Residues of a minibinder against the helical face of DltE

Phe25 of the target, with Phe26 and Phe29 on the same helix, gives this site its character: a greasy, aromatic surface, edged by Lys23 and by Lys40 and Ile42 in a loop. The target was DltE, a putative oxidoreductase from Bacteroidota. The binder was a 74-residue minibinder of three helices. Helix 1 ran along the aromatic patch, helix 3 supported it, and Glu24, in the loop after helix 1, hydrogen-bonded to the target's backbone at Val18 and Tyr19. Structures and binding effects alike were computed scores and models, not experimental measurements.

Target sequence: MINVTSGLAFVPYTKVPVYSATKAFFHSFTLSLQYLLQSKNIEVIEIIPPALNTDLGGKGLHDAAPPVSDFIQAIFNQLQAGKTELTFSFSEVLVKANPEELKSAFQRLNPS

Starting binder sequence: DAEVLIQINYIVRDAMQEVAEKGEDNKEAVIEFFDKLLSRVSKVAKKNDLDPKLYRYIMDSLERAEEELLDLLN

Modelled complex:
């Protein structure tokens, strides 16, 4: 079973608060299903795309938007490694972030 | 109960996508999508005799999510 969420599940974008909240809900629901289905040998995989176009749109670490093929390759490599929480770029940073780093990321995403 | 939980997962996925696309500044859309969501989940769970504890957990989670989203839009 494969669920797609978002980096916005971890750090909301206040210009789209409902969008952000639905991704946070679905991320939480996915974690609950991973636990509930584990005893039945059903693997639950979560794909967490980056939250911002600048993280896929080429203004991050690359001269141009990273192609969708880079995202697909990263997901495939993580699947082959047996990972169930699949990330790319900014979302990889967010899922590894501690609470202070998440607060900093929130302020950067939602500047005053 | 695994097959029922998988069906419910995709019902929830589809509803969350609709709310994510159409629910900003649209309290009526949120209410409509959640009413459909709760009805469909309840129907699938009852038809397949989902464990009552799992059913209650899922329905309570969805109802609370609706309440929080509607509060956010106030």

1. The first design carried two edits, L38F in helix 2 and A65F in helix 3. Leu38 had no steady contact with the target, while Ala65 touched Phe25. The predicted outcome of the pair for engagement of the target was an improvement, and both edits entered the template. Phe65 reached Ala21 and Thr22 as well as Phe25. The larger aromatic surface probably helped, although the two edits were not separated.

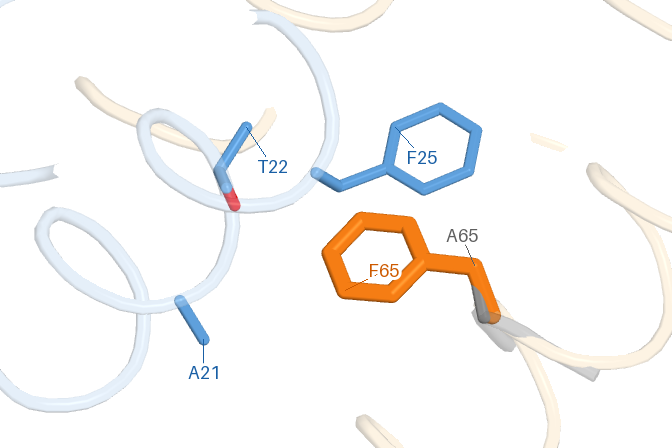
Close-up of A65F, with the old side chain in gray, the new one in orange and the target's Ala21, Thr22 and Phe25 in blue. Here and below, any dashes link polar atoms that lie close in one sampled model; the text counts only contacts that most of the models share.

2. The second design made one edit, V12I, in the middle of helix 1, where Val12 lay against the target's Phe26 and Phe29. Relative to the template, V12I made the binder a far poorer predicted binder of the target, and it was dropped. Ile12 kept Phe29 but lost Phe26, and Val19 lost Thr22. The extra carbon was perhaps too bulky for this spot.

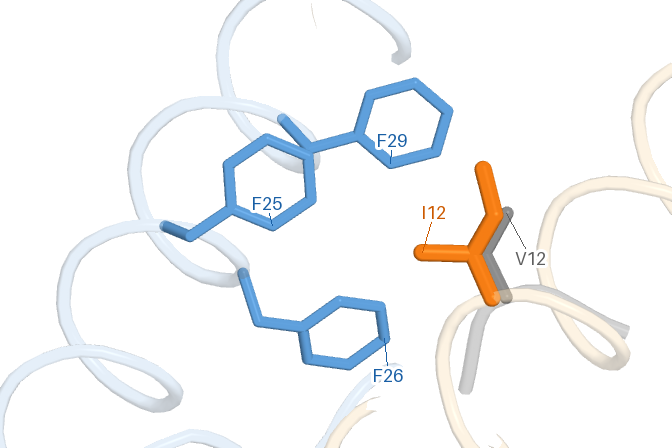
Close-up of V12I beside the target's Phe25, Phe26 and Phe29.

3. The third design made the edit A20G near the end of helix 1, where Ala20 touched the target's Tyr19 and Thr22. With A20G in place, the binder plausibly bound the target better, according to the prediction, and Gly20 joined the template. The gain came despite weaker contact: Gly20 only grazed Tyr19 and Thr22, and Tyr10 lost Met1. The contacts do not explain it.

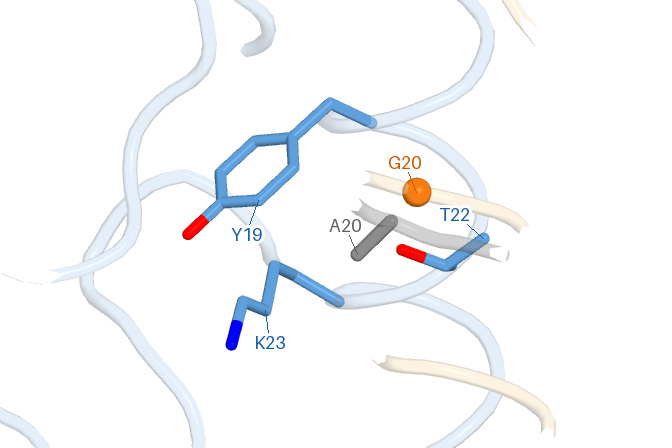
Close-up of A20G beside the target's Tyr19, Thr22 and Lys23.

4. The fourth design combined I6V, E21D and E24V. In the template, Ile6 touched the target's Ile42, Glu21 grazed Tyr19, and Glu24 lay against Val16, Pro17 and Val18 while its side chain hydrogen-bonded to the backbone of Val18 and Tyr19. Once the three edits were introduced, the binder became a far weaker one by prediction, and the template stood. Val6 moved to Met1, Asp21 still grazed Tyr19, and Val24 kept only a marginal touch on Val18. Valine cannot replace Glu24's side-chain hydrogen bonds, which probably mattered, but the edits were not tested apart.

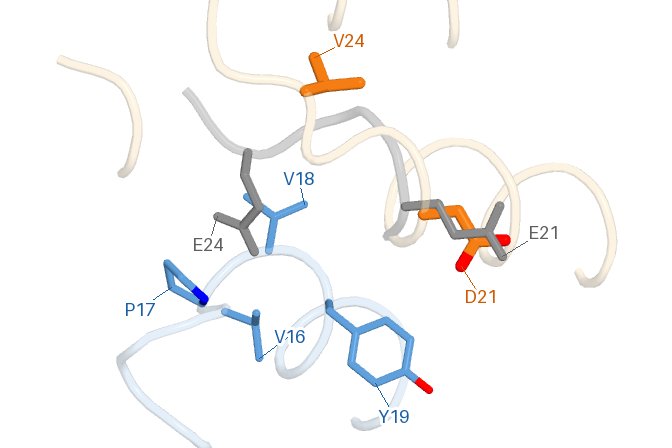
Close-up of E24V and E21D beside the target's Val16, Pro17, Val18 and Tyr19.

5. The fifth design combined Q17S, G20D and E24I. Gln17 had no steady contact, Gly20 grazed Tyr19 and Thr22, and Glu24 held its backbone hydrogen bonds. As far as predicted binding went, the combination was strongly detrimental, and it was not kept. The model gave no reliable placement for the edited binder, so its new contacts cannot be read. Isoleucine, like valine, lacks the polar group that Glu24 used, a likely part of the loss.

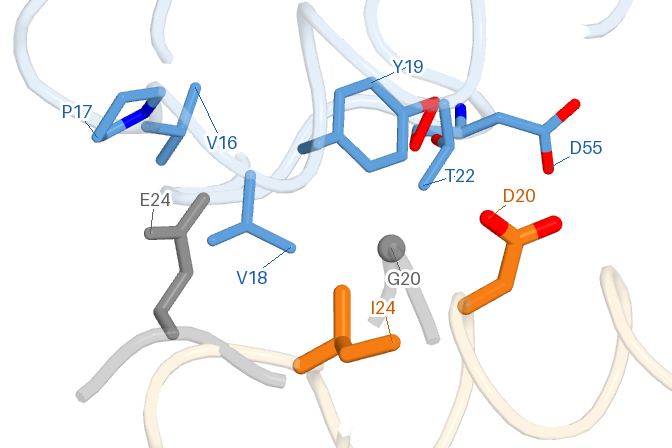
Close-up of E24I and G20D, laid onto the earlier design's pose, with the target's Val16, Pro17, Val18, Tyr19, Thr22 and Asp55.

6. The sixth design combined L5K and I8V in helix 1 with L72V in helix 3. Leu5 had covered the target's Leu37, Ile8 grazed Phe29, and Leu72 touched Pro17. With these edits, the binder was predicted to rank far below the template, which remained unchanged. Again no dependable pose emerged. One plausible cause was L5K, which put a positive charge on a greasy contact near the target's Lys40, but the other two edits may have contributed.

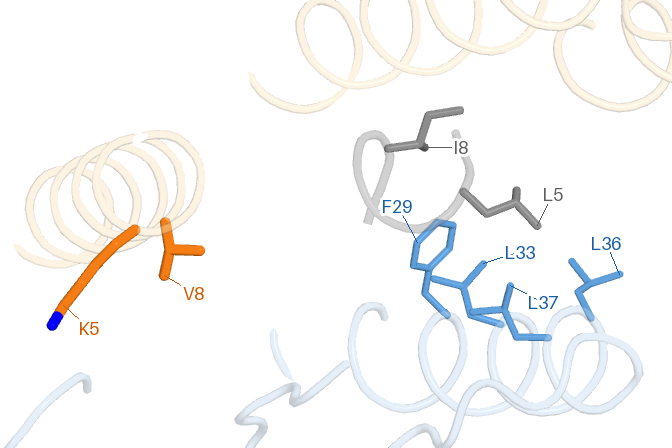
Close-up of L5K and I8V, laid onto the earlier design's pose, with the target's Phe29, Leu33, Leu36 and Leu37.

7. The seventh design paired I6K in helix 1 with L54D in helix 3. Ile6 rested on the target's Ile42 and Leu54 on Leu36. The predicted outcome of the pair for engagement of the target was a loss, and neither edit was kept. Lys6 still met Ile42, Asp54 only grazed Leu36, and Tyr57 gained contact with Ser32 and Leu36. Both edits set a charge against a hydrophobic neighbor, a likely cost that the new contacts did not repay.

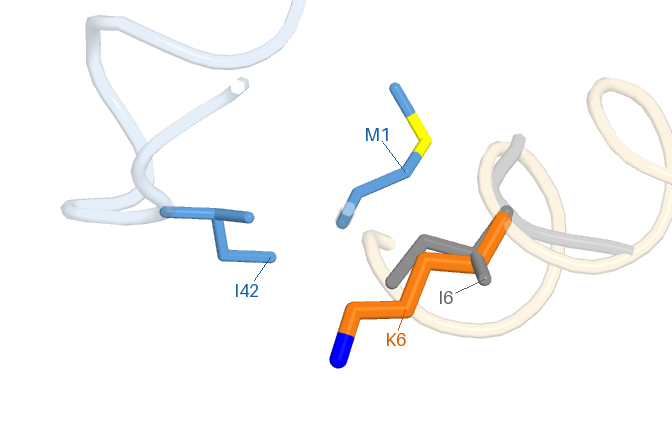
Close-up of I6K beside the target's Met1 and Ile42.

8. The eighth design paired I6V with V19I, both in helix 1. Ile6 touched the target's Ile42, and Val19 touched Thr22. Relative to the template, the pair made the binder an equivalent one by prediction, so the template was left as it was. Val6 turned to Met1, Tyr10 also met Met1, and Ile19 stayed on Thr22. All these side chains are hydrophobic and similar in size, which may be why little changed. The result also makes I6V an unlikely main cause of the fourth design's large loss.

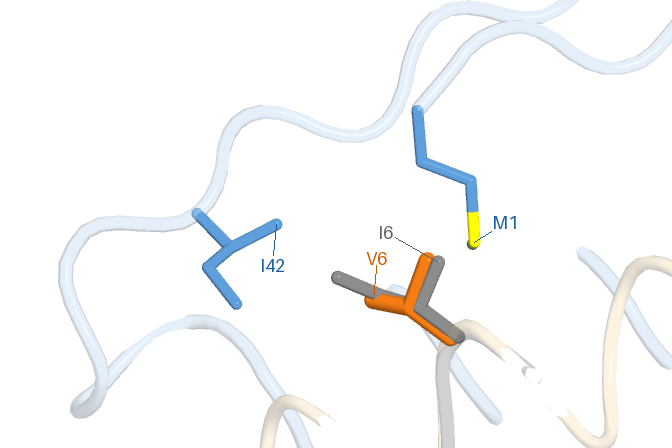
Close-up of I6V beside the target's Met1 and Ile42.

9. The ninth design made the edit S61W in helix 3, where Ser61 merely grazed the target's Phe25. With S61W in place, the binder plausibly bound the target worse, as modeled, and Ser61 was retained. Yet Trp61 lay against Phe25, Ser28, Phe29 and Ser32, while Leu54 lost Leu36. The contacts alone do not account for the drop; the bulk of tryptophan may have disturbed its surroundings.

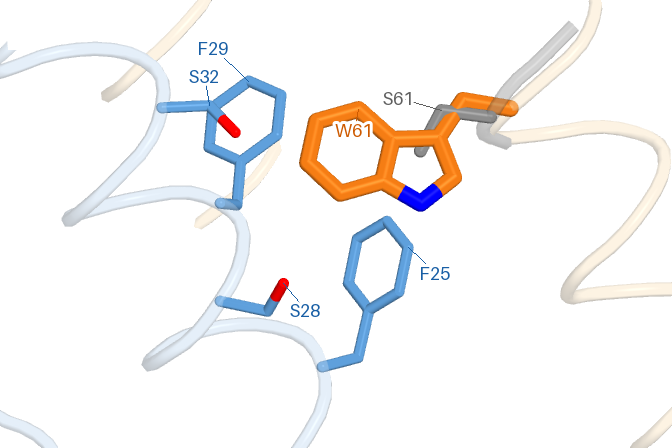
Close-up of S61W beside the target's Phe25, Ser28, Phe29 and Ser32.

10. The tenth design combined A2S and Q17D in helix 1 with K43R in helix 2. Ala2 touched the target's Lys40, whereas Gln17 and Lys43 had no steady contact. Once these edits were introduced, the binder became a tighter one by prediction, and all three passed into the template. Ser2 stayed on Lys40, Arg43 still touched nothing, and Asp17 formed a salt bridge with the target's Lys23. That pairing of opposite charges is the likeliest source of the gain, though it was not isolated.

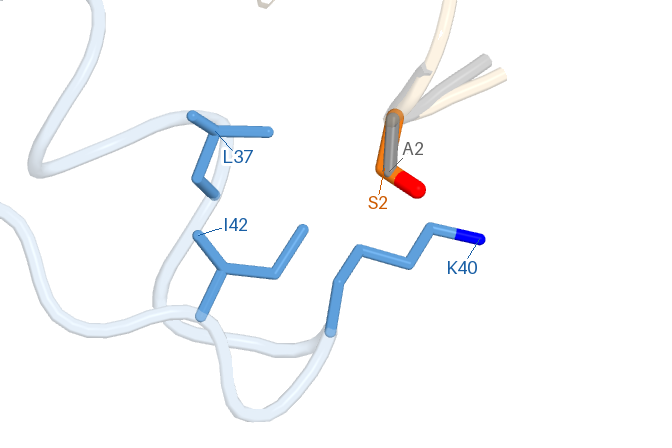
Close-up of A2S beside the target's Leu37, Lys40 and Ile42.

11. The eleventh design made the edit R13G in helix 1, where Arg13 lay against the target's Phe26. As far as predicted binding went, R13G was neutral, and Arg13 stayed in the template. Gly13 only grazed Phe26. The arginine side chain therefore seems to have contributed little here.

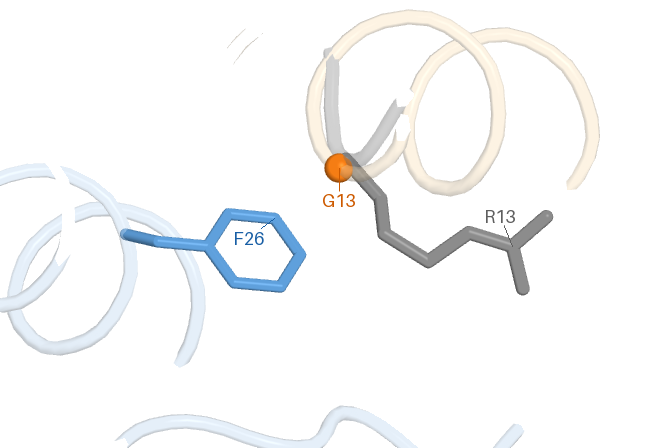
Close-up of R13G beside the target's Phe26.

12. The twelfth design combined S2P, L5E and S61R. Ser2 touched the target's Lys40, Leu5 touched Leu37, and Ser61 grazed Phe25. With these edits, the binder was predicted to rank alongside the template, which did not change. Pro2 moved to Ile42, Glu5 met Leu37 and formed a salt bridge with Lys40, and Arg61 touched Phe25 and hydrogen-bonded to Ser28 and Ser32. Met16, however, lost Phe26. Gains and losses may have canceled.

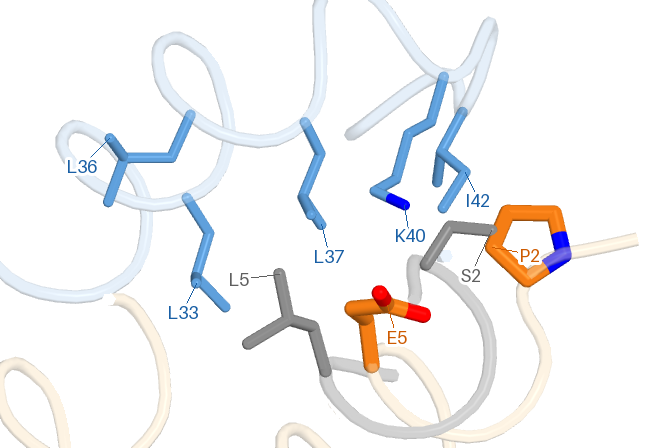
Close-up of L5E and S2P beside the target's Leu33, Leu36, Leu37, Lys40 and Ile42.

13. The thirteenth design combined S2A, V19I and F38I. Ser2 lay on the target's Lys40 and Val19 on Thr22, while Phe38 had no steady contact. The predicted outcome of the three for engagement of the target was no change, and none was carried forward. Ala2 and Ile19 kept their predecessors' contacts, and Ile38 still touched nothing. These were mild swaps in size and polarity, in keeping with the flat result.

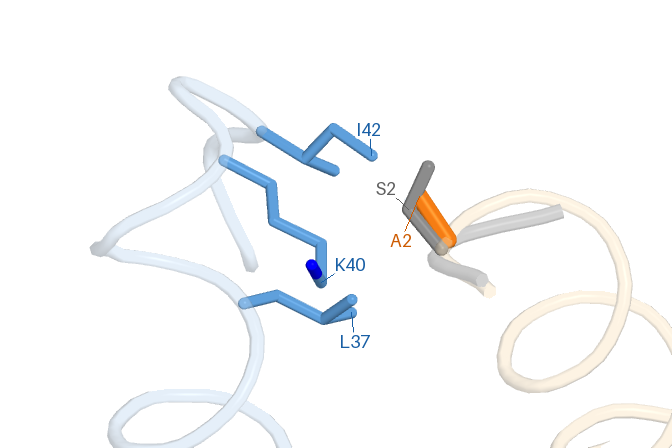
Close-up of S2A beside the target's Leu37, Lys40 and Ile42.

14. The fourteenth design tested V19I alone, again where Val19 touched the target's Thr22. Relative to the template, V19I made the binder an equivalent predicted binder of the target, and Val19 was kept. Ile19 held Thr22, and Tyr57 gained a hydrogen bond to Ser32. One added carbon was evidently tolerated here in the model.

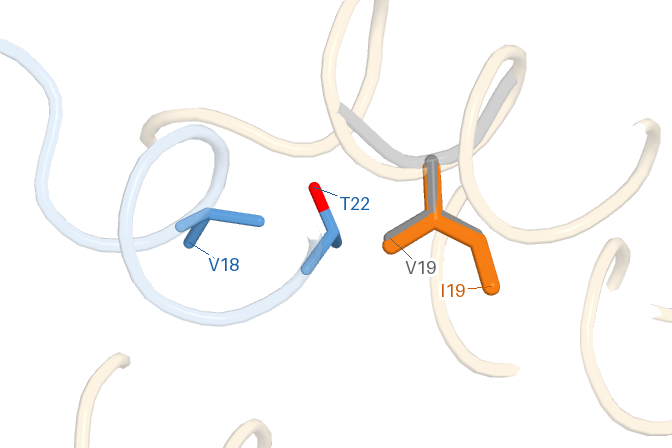
Close-up of V19I beside the target's Val18 and Thr22.

15. The fifteenth design paired S2F with G20H, at opposite ends of helix 1. Ser2 lay on the target's Lys40, and Gly20 grazed Tyr19 and Thr22. With both edits in place, the binder plausibly bound the target far worse, as modeled, and the template was unchanged. No trustworthy pose was obtained. Both new side chains are much larger than the old ones, so crowding is a reasonable suspicion, but at which end is unknown.

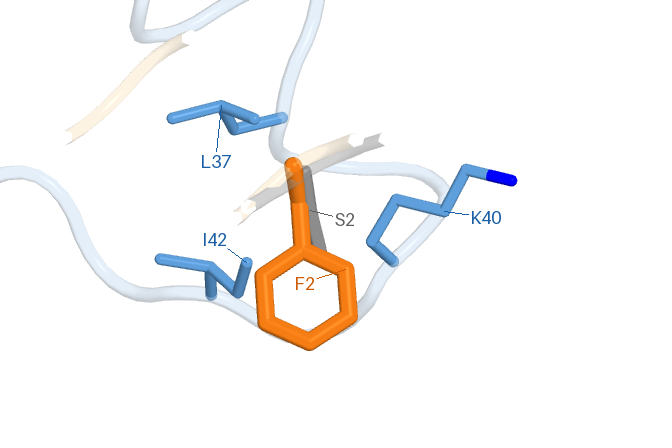
Close-up of S2F beside the target's Leu37, Lys40 and Ile42.

16. The sixteenth design combined I8L, E24R and L54F. Ile8 grazed the target's Phe29, Glu24 held the backbone of Val18 and Tyr19, and Leu54 grazed Leu36. Once the edits were introduced, the binder became a far weaker one by prediction, and they were discarded. The pose was too uncertain to interpret. E24R reversed the charge at the loop and removed the glutamate's hydrogen bonds, a probable but unisolated cause.

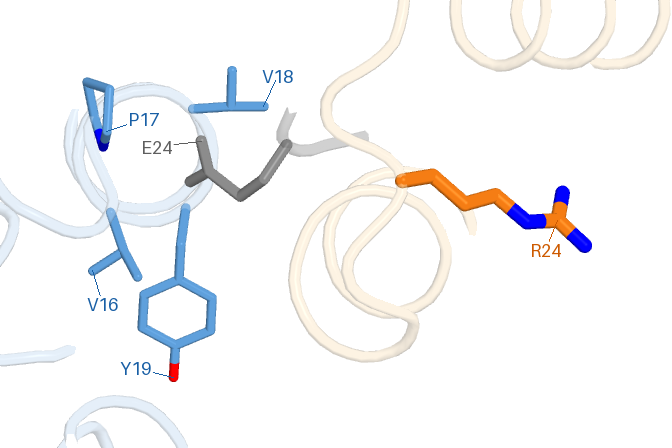
Close-up of E24R, laid onto the earlier design's pose, with the target's Val16, Pro17, Val18 and Tyr19.

The overall best was therefore the tenth design, predicted to bind far better than the start. It carried A2S, Q17D, A20G, L38F, K43R and A65F.

Final binder sequence: DSEVLIQINYIVRDAMDEVGEKGEDNKEAVIEFFDKLFSRVSRVAKKNDLDPKLYRYIMDSLERFEEELLDLLN

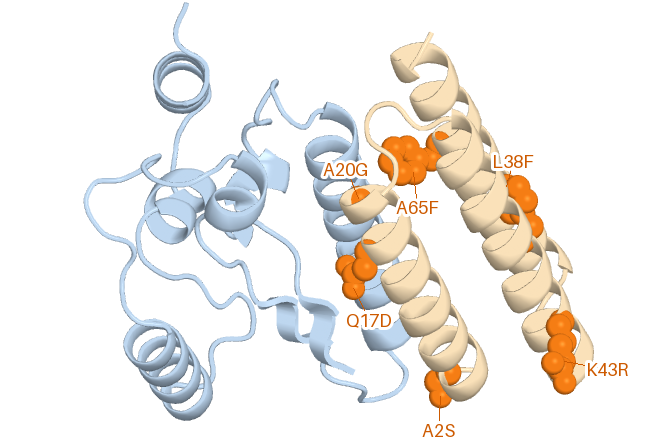
The whole final complex, with the target in pale blue, the binder in pale orange and the side chains that differ from the start as orange spheres.

Taken together, the predictions favored a binder that covered the target's aromatic helix with hydrophobic side chains of fitted size. Position 12 wanted valine, since even isoleucine was costly, whereas position 19 accepted either. Position 65 appeared to suit phenylalanine, against Ala21, Thr22 and Phe25. Position 6 favored a hydrophobic residue, isoleucine or valine, near Met1 and Ile42. Glycine was best at position 20; aspartate and histidine there appeared only in designs that fared far worse, always with other edits.

Charge paid where it had a partner. Aspartate at position 17 faced Lys23, and position 5 seemed to tolerate leucine or glutamate near Lys40, but lysine there was suspect. Glu24 looked like the anchor of the loop: valine, isoleucine and arginine each accompanied a large predicted loss, though never alone. Position 2 did well with small residues, and Arg13 seemed dispensable. Tryptophan at position 61 was best avoided, a reminder that more contact did not always mean better predicted binding. Asn9, Tyr10, Met16 and Leu62 also touched the target but were never varied, so their importance remains untested.